# Changing a minibinder against ribosomal protein S18-alanine N-acetyltransferase

The target is ribosomal protein S18-alanine N-acetyltransferase from an unclassified Polynucleobacter.

Target sequence: MSMQLADLDAVLAIESESHIHPWTRGNFSDSLAAAHWAYCIRPNLDQGKETPGTFLDSHALWAYCILYPAVDELHLLNITVAPKLRKLGLGARIMEAIEGVAAQQKMPRIILEVRATNEPAYALYKKLGYEQIGTRKGYYPANPETGTREDAIVMAKSIKLES

Starting binder: MSLKERVGDFLFYFLLKGILRDIDEELEETSSEEVRELLREMREMVVSMIREYMRKLGPREVFAFMKKYMQ

Modelled complex:
């Protein structure tokens, strides 16, 4: 489940298909060397045995995420779902799982950035109860369609920690 | 086991619980017996994986968290 250097070929294949300005191999390897929590989400594979017949490819990468546990906040740095699984609502389930982790780790807030033009991601975060708390002008490299740098919408959600 | 690894196991456990909820909702909504059979098979696999992660994480710790979170 923890992302390893050996996972990066599969991660980069999905990353390049998923983002206008994908993270580089260097960006991912820097996260692996840092105090970031980087995870690969794969179907059940810890046993080293293949189940005959009915499972999805047991080595397929479904999704990955990169989190940064700061003091009193969990930063979501990257979340990406394999293209063939996006129609299944897996992104929403991963976000719910991240919120569960934040609660379990007693982190009262999750923070993320999203491109102003990434309407599907913005809509998902709004539906999940994230609210805009700021804007970072020109945060993202230029969108190929517009030729201009793009702003980041900074969104946050408070996580209930008490009973 | 490191904190990062335990957090990863909790992440996957919570993800599987969400998927199970989706399966259970679709089981209530579908009228197709063929779809229902497939959903039952998927449900069995997901429940089995959840049980495996519960053993890994310690059922007492998981239960305590679920009691607080699921109020």
């Amino acid at each position: 489940m923890s992302m390893q250097l050996a996972d990066l070929d599969a991660v980069l294949a999905i990353e390049s298909e998923s983002h206008i300005h994908p993270w580089t191999r260097g960006n991912f390897s820097d996260s692996l060397a840092a105090a970031h929590w980087a995870y690969c989400i794969r179907p059940n594979l810890d046993q080293g045995k293949e189940t005959p017949g009915t499972f999805l490819d047991s080595h397929a990468l479904w999704a990955y995420c990169i989190l940064y546990p700061a003091v009193d906040e969990l930063h979501l740095l990257n979340i990406t779902v394999a293209p063939k699984l996006r129609k299944l609502g897996l992104g929403a389930r991963i976000m719910e799982a991240i919120e569960g982790v934040a609660a379990q780790q007693k982190m009262p807030r999750i923070i993320l950035e999203v491109r102003a033009t990434n309407e599907p991601a913005y809509a998902l975060y709004k539906k999940l109860g994230y609210e805009q708390i700021g804007t970072r002008k020109g945060y993202y490299p230029a969108n190929p369609e517009t030729g201009t740098r793009e702003d980041a919408i900074v969104m946050a959600k408070s996580i209930k920690l008490e009973s | 086991m490191s904190l990062k690894e335990r957090v990863g196991d909790f992440l996957f456990y919570f993800l599987l619980k969400g998927i199970l909820r989706d399966i259970d909702e679709e089981l209530e909504e579908t009228s197709s017996e063929e779809v229902r059979e497939l959903l039952r098979e998927m449900r069995e696999m997901v429940v089995s994986m959840i049980r495996e992660y519960m053993r890994k994480l310690g059922p007492r710790e998981v239960f305590a968290f679920m009691k607080k979170y699921m109020q």

Every structure and binding effect described here is predicted by computation rather than measured.

## V7L/L11V

Should we expect V7L/L11V to boost binding over the incumbent, the best design so far? No, a large decline is predicted. In the binder's first helix, V7 nestles against target W37, Y39, V101 and Q105, and L11 against target Y39, A97, I98 and V101. The new design has no reliable placement. Both changes preserve hydrophobicity, so this patch probably demands the right shapes too.

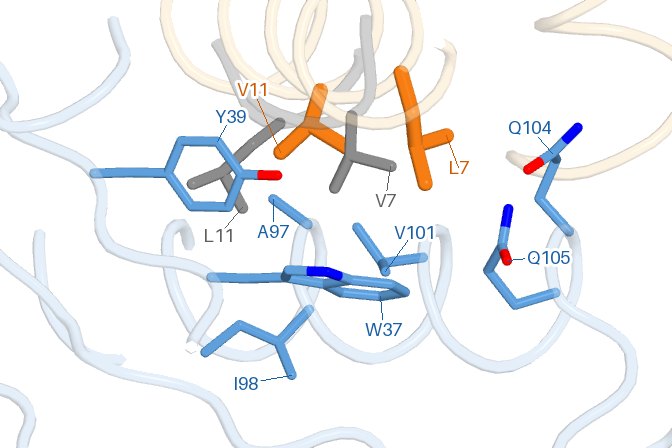
Binder changes V7L/L11V near target W37, Y39, I98 and V101, with old side chains gray, new ones orange and target residues blue. Throughout, dashed lines are the polar contacts of just the one model drawn; a bond that most other predictions lack is treated as absent in the text.

## R21H/Q71K

Does R21H/Q71K bring about stronger binding than the incumbent's? No, predicted binding weakens. Binder R21 forms a salt bridge with target E96, despite the nearby positive charge of target R93. The shorter, mostly neutral histidine loses that bridge and only grazes R93, a plausible cause of the decline. The binder's terminal residue, 71, makes no lasting contact in either form.

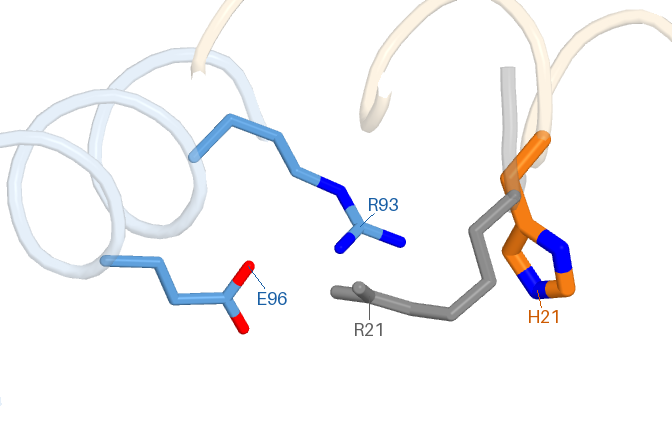
R21H beside target R93 and E96.

## K4D/D22S

Is any binding penalty predicted from K4D/D22S? Yes, a heavy one. Binder K4 lies against target W37 and Y39 and makes a backbone hydrogen bond to Y39, while binder D22 forms a salt bridge with target R93. The model cannot dock the new design convincingly. Aspartate lacks lysine's long hydrocarbon stretch and serine lacks a charge, so either could be responsible.

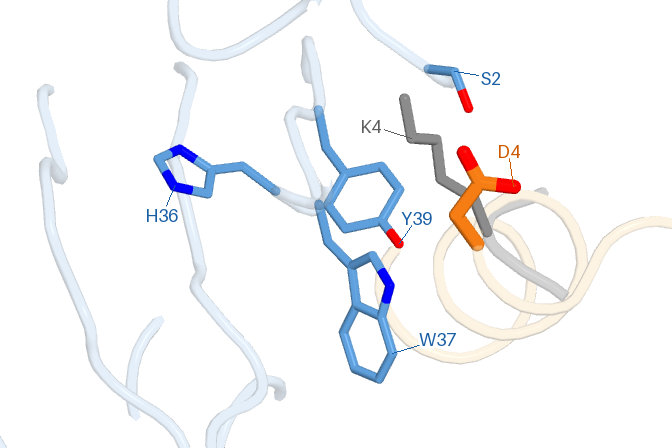
K4D near target W37 and Y39.

## F12L/Y53R

What's the binding verdict on F12L/Y53R? Indifferent: no real change is predicted. Binder F12 rests on target I41, whereas leucine only brushes target M1. In the second helix, position 53 trades a faint touch on target M1 for one on L45. Binder M49 gains contact with that same L45, perhaps offsetting the losses.

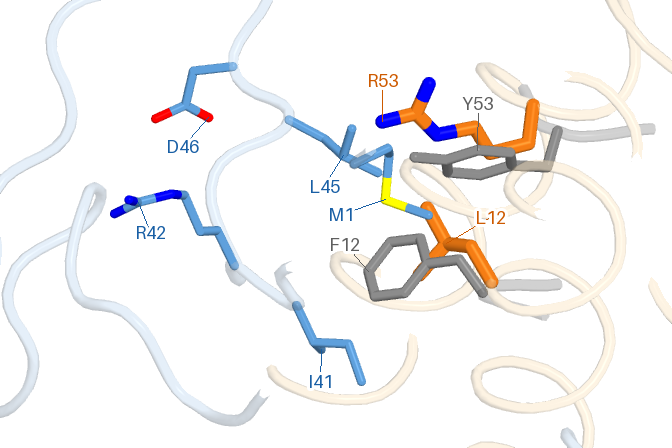
F12L/Y53R near target M1, I41 and L45.

## L3Y/G8L

Does L3Y/G8L make the binder–target association less stable? Yes, far less stable in the prediction, which finds no dependable pose. Binder L3 leans on target W37, and binder G8 just reaches target Y39. Glycine lets a helix approach closely, so leucine may crowd the target's strand, though the bulkier tyrosine could also contribute.

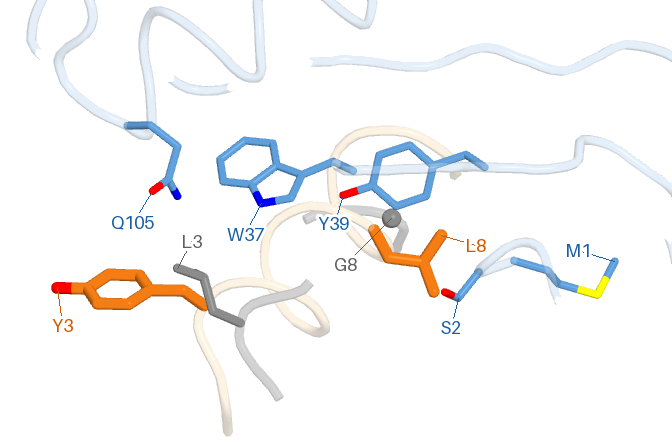
L3Y/G8L near target W37 and Y39.

## F10M/E44R

Should we expect F10M/E44R to boost binding? No, expect about the same. Binder position 10 lies against target Q104 as either phenylalanine or methionine, suggesting that a flexible nonpolar chain can stand in for the ring. The charge reversal at binder position 44 has no steady target partner before or after.

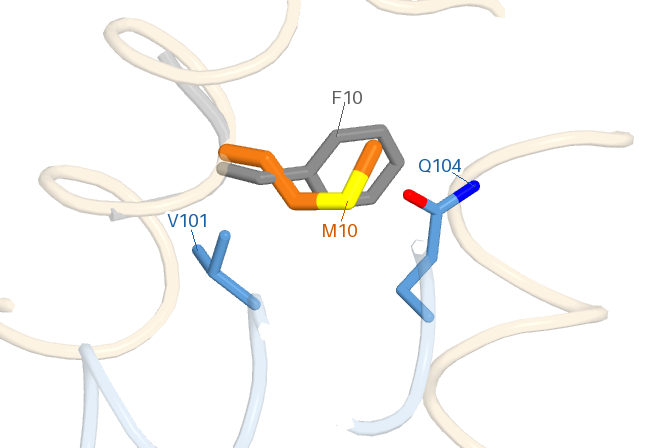
F10M beside target V101 and Q104.

## L3T/E5P

Does L3T/E5P bring about stronger binding? No, predicted binding weakens sharply, and the pose becomes uncertain. Threonine offers less nonpolar surface to target W37 than binder L3 does. Binder E5 only skims target S2, but proline constrains the backbone and could distort the start of the first helix.

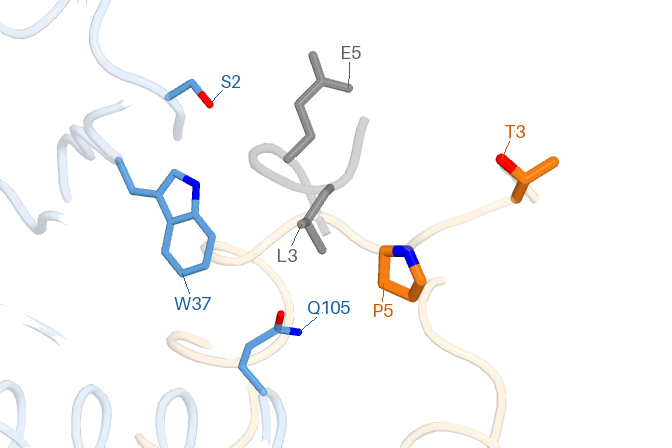
L3T/E5P laid onto the incumbent's pose, near target S2 and W37.

## L3K/V7L

Is any binding penalty predicted from L3K/V7L? Yes, a severe one, with no trustworthy pose. Both binder positions contact target W37 in the incumbent. V7L has now appeared in two much weaker designs, suggesting that leucine fits poorly among target W37, Y39 and V101. The lysine's own effect cannot be separated out.

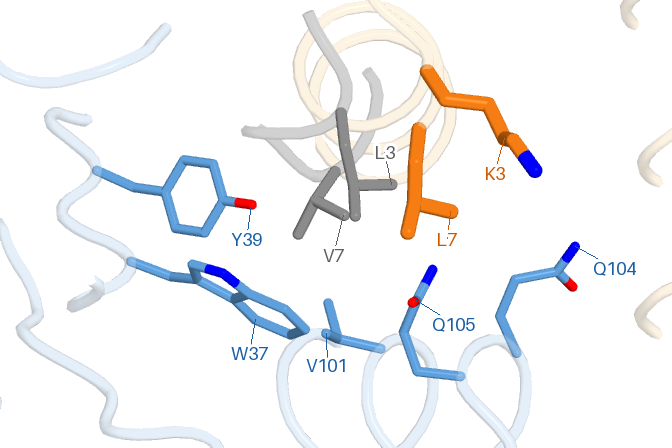
L3K/V7L near target W37, Y39, V101 and Q105.

## K4W/K56N

What's the binding verdict on K4W/K56N? Unfavorable: weaker binding is predicted, and the binder's placement is unresolved. Binder K56 has no stable target contact, so suspicion falls on position 4. As with aspartate, a rigid tryptophan may be unable to copy the way lysine's slender chain lies against target W37 and Y39.

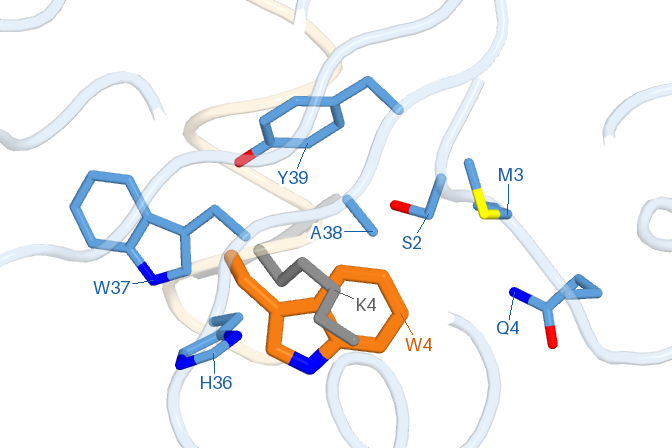
K4W near target H36, W37 and Y39.

## L15I/Y69D

Does L15I/Y69D make the association less stable? No, predicted stability is about the same, although the binder shifts. Isoleucine at binder position 15 keeps target I41 and I94 and exchanges R93 for A97. In the third helix, aspartate gives up binder Y69's contact with target A103. New packing elsewhere, including binder I19 on target L90, may compensate.

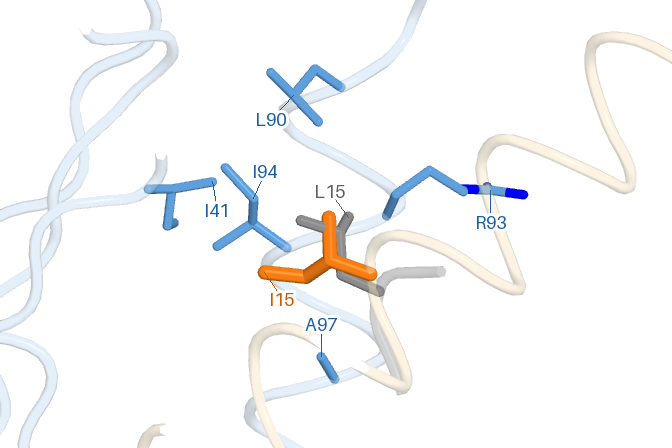
L15I among target I41, R93, I94 and A97.

## F12L/G18Q

Should we expect F12L/G18Q to boost binding? No, expect a decline. Binder L12 retains contact with target I41 and adds M1, and binder Q18 presses on target R93, which glycine hardly reached. However, the pose moves: binder L11 loses target I98, and binder F14 loses target V101. Since F12L appeared earlier without a net cost, the glutamine may be displacing the helix.

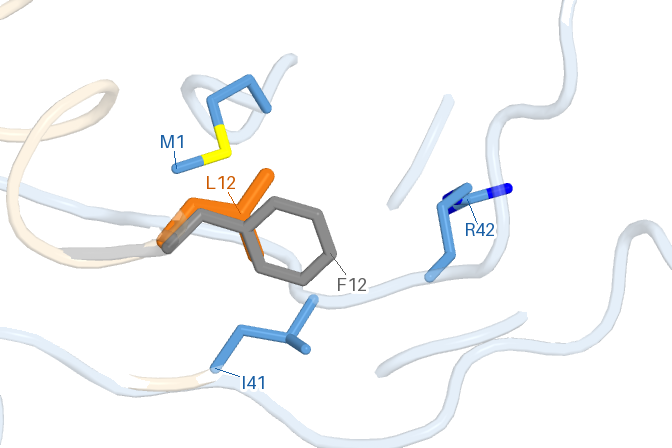
F12L near target M1, I41 and R42.

## G8L/F14Y

Does G8L/F14Y bring about stronger binding? No, predicted binding weakens, and no clear pose emerges. Binder F14 covers target A97, G100 and V101, a nonpolar stretch of helix that may offer a tyrosine hydroxyl no partner. G8L also recurs, again in a weaker design, which fits crowding near target Y39.

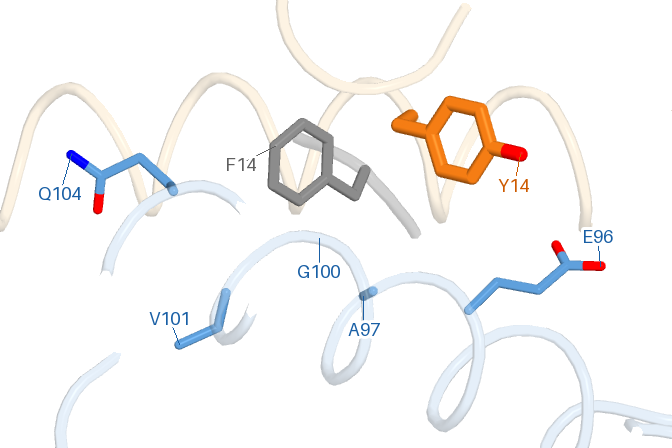
F14Y near target A97, G100 and V101.

## E52P/F65M

Is any binding penalty predicted from E52P/F65M? None, and no bonus either. Proline removes binder E52's glancing contacts with target N44 and Q47. Methionine at binder position 65 keeps target G100 and Q104 but loses A103. These contacts from the second and third helices appear forgiving.

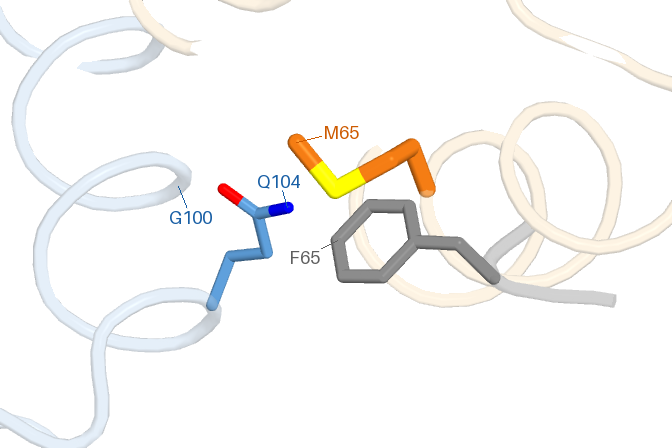
F65M near target G100 and Q104, with the old binder laid onto the new pose.

## F10W/L11K

What's the binding verdict on F10W/L11K? Unfavorable: much weaker binding is predicted, without a credible pose. Lysine puts a charge where binder L11 meets nonpolar target A97, I98 and V101, and burying a charge is costly. That is the likelier cause, though tryptophan may also be too large beside target Q104.

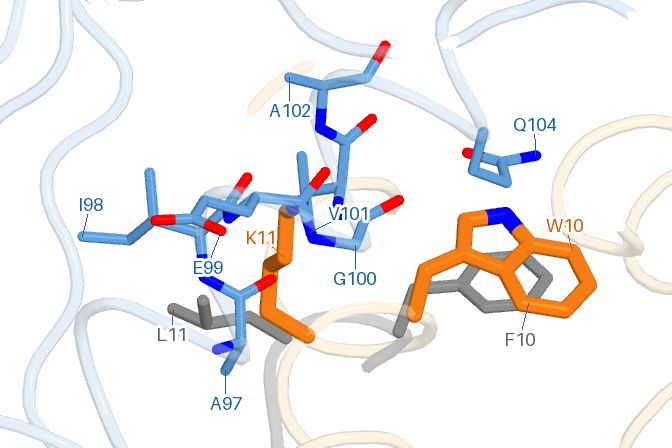
F10W/L11K laid onto the incumbent's pose, near target A97, I98, V101 and Q104.

## V7R/R21L

Does V7R/R21L make the association less stable? Yes, predicted stability drops steeply, and the binder finds no convincing position. Arginine brings bulk and charge to binder V7's seat among target W37, Y39 and V101. Leucine at binder position 21 cannot form the salt bridge with target E96. Both changes plausibly hurt.

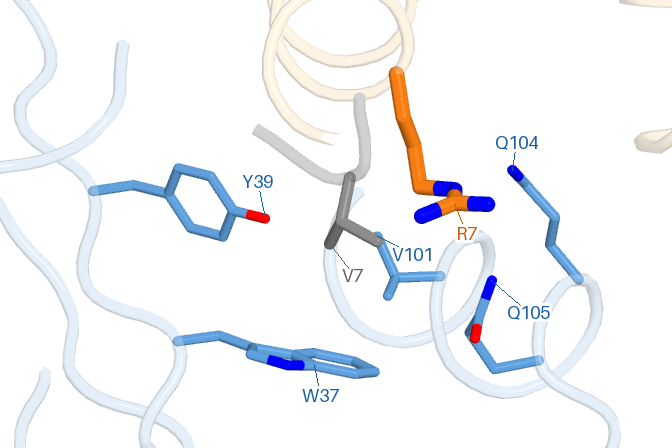
V7R among target W37, Y39, V101 and Q105.

## F10Y/E52Y

Should we expect F10Y/E52Y to boost binding? Yes, a large boost is predicted. Binder Y10 stays against target Q104, and binder F14 now reaches Q104 too. Tyrosine's hydroxyl may suit this polar neighbor. Binder Y52 loses glutamate's light touches on target N44 and Q47 and gains no lasting contact. The contacts do not explain so large a gain, and neither change can be credited alone. Both carry forward in the new incumbent.

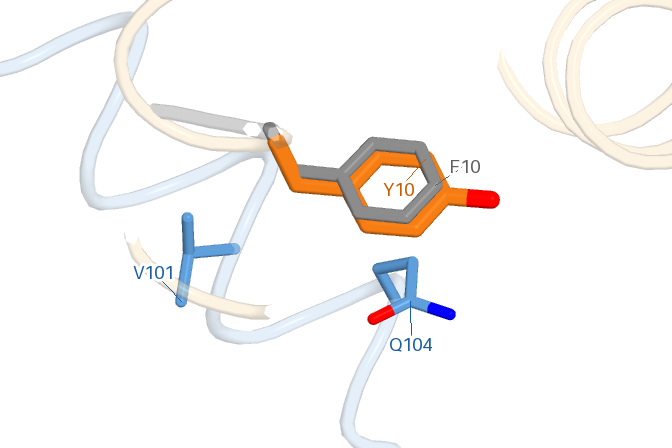
F10Y beside target V101 and Q104.

## L3R/M49E

Does L3R/M49E bring about stronger binding than the new incumbent's? Yes, predicted binding strengthens. Binder R3 keeps leucine's contact with target W37 and adds a hydrogen bond to target Q105, as its long chain and polar tip allow. Binder M49 only grazes target N44 in the incumbent, whereas E49 sits against it and forms a hydrogen bond. Either new bond could underlie the gain, and both changes join the incumbent.

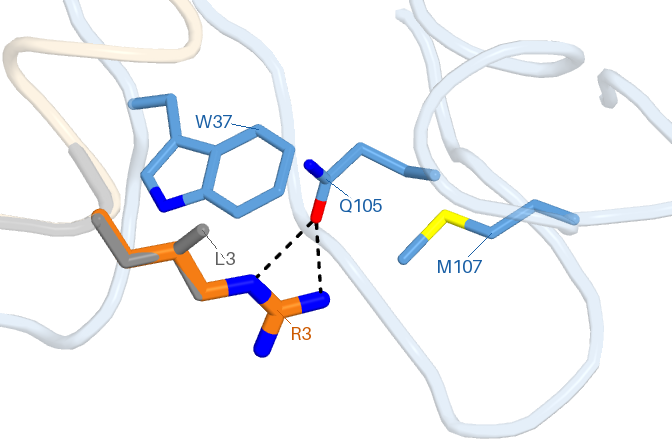
L3R near target W37, Q105 and M107.

## R3I/L15V

Is any binding penalty predicted from R3I/L15V? Yes, a large one, and the pose is no longer reliable. Isoleucine cannot make binder R3's hydrogen bond to target Q105. Valine shortens binder L15, which touches target I41, R93 and I94. Since the earlier design with isoleucine at position 15 holds level, lost reach seems a likelier problem there than branching.

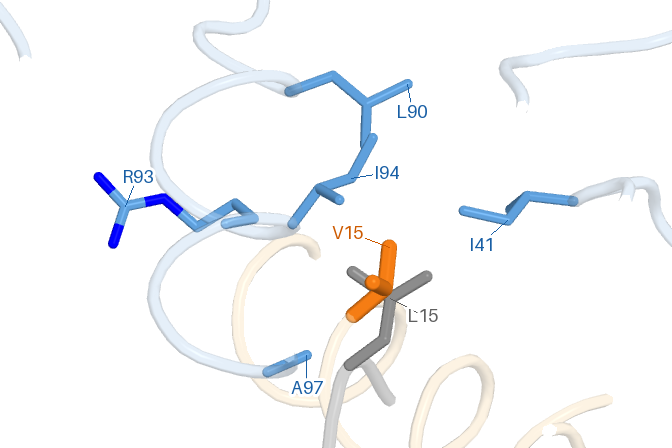
L15V among target I41, R93 and I94.

## V7S/L15R

What's the binding verdict on V7S/L15R? Unfavorable: far weaker binding is predicted, with no settled pose. Serine removes much of the nonpolar surface that binder V7 offers target W37, Y39 and V101. Arginine at binder position 15 brings a charge toward hydrophobic target I41 and I94 and positive R93. Both probably undermine the central packing.

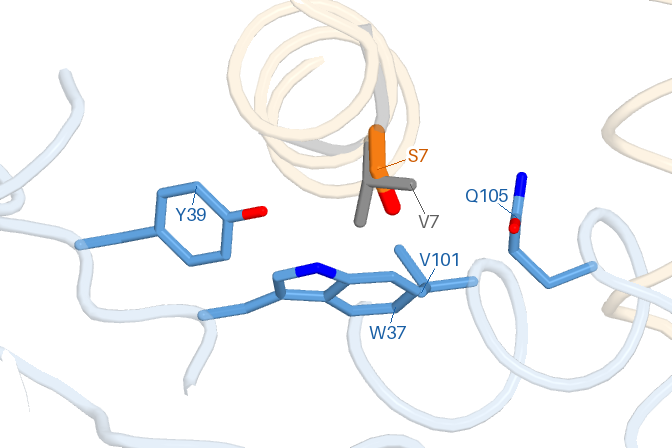
V7S laid onto the incumbent's pose, near target W37, Y39, V101 and Q105.

## What this target wants from a binder

The best design carries L3R/F10Y/M49E/E52Y. It has a confidently modelled interface and is predicted to bind far more strongly than the starting binder.

Final binder: MSRKERVGDYLFYFLLKGILRDIDEELEETSSEEVRELLREMREMVVSEIRYYMRKLGPREVFAFMKKYMQ

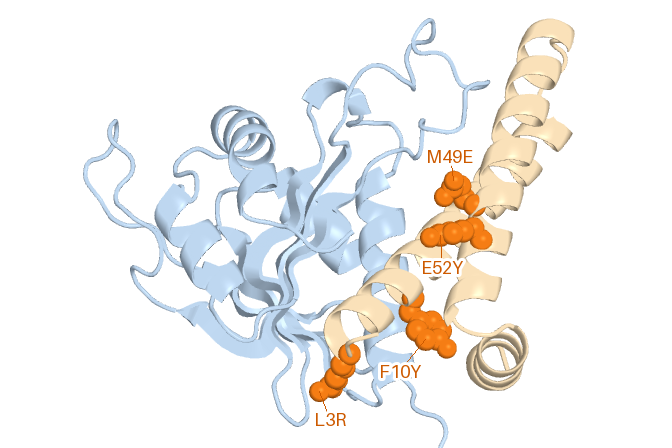
The final complex, with the target pale blue, the binder pale orange and side chains that differ from the start as orange spheres.

Changes always come in pairs here, so preferences at single positions are inferences. The predictions favor a first helix that fits closely between the target's strand residues W37, Y39 and I41 and its helix running from R93 to Q105. The binder's core needs nonpolar side chains of the right size: valine at 7, leucine at 11, phenylalanine at 14, and leucine or isoleucine at 15. Glycine at 8 leaves room for a close approach, and its backbone hydrogen-bonds to target Y39 in the final model.

Around that core, the predictions favor long or polar side chains with matching partners. Binder R3 and K4 lie against target W37, with R3 reaching Q105. Binder R21 and D22 pair with target E96 and R93, binder Y10 meets target Q104, and binder E49 meets target N44. Binder Y52 accompanies the largest gain, though its role is unexplained. Binder positions 12, 65 and 69 appear more tolerant.

The predictions argue against resizing the binder's core or making it charged or polar, adding bulk at its glycines 8 and 18, replacing its K4, and giving up its salt bridges.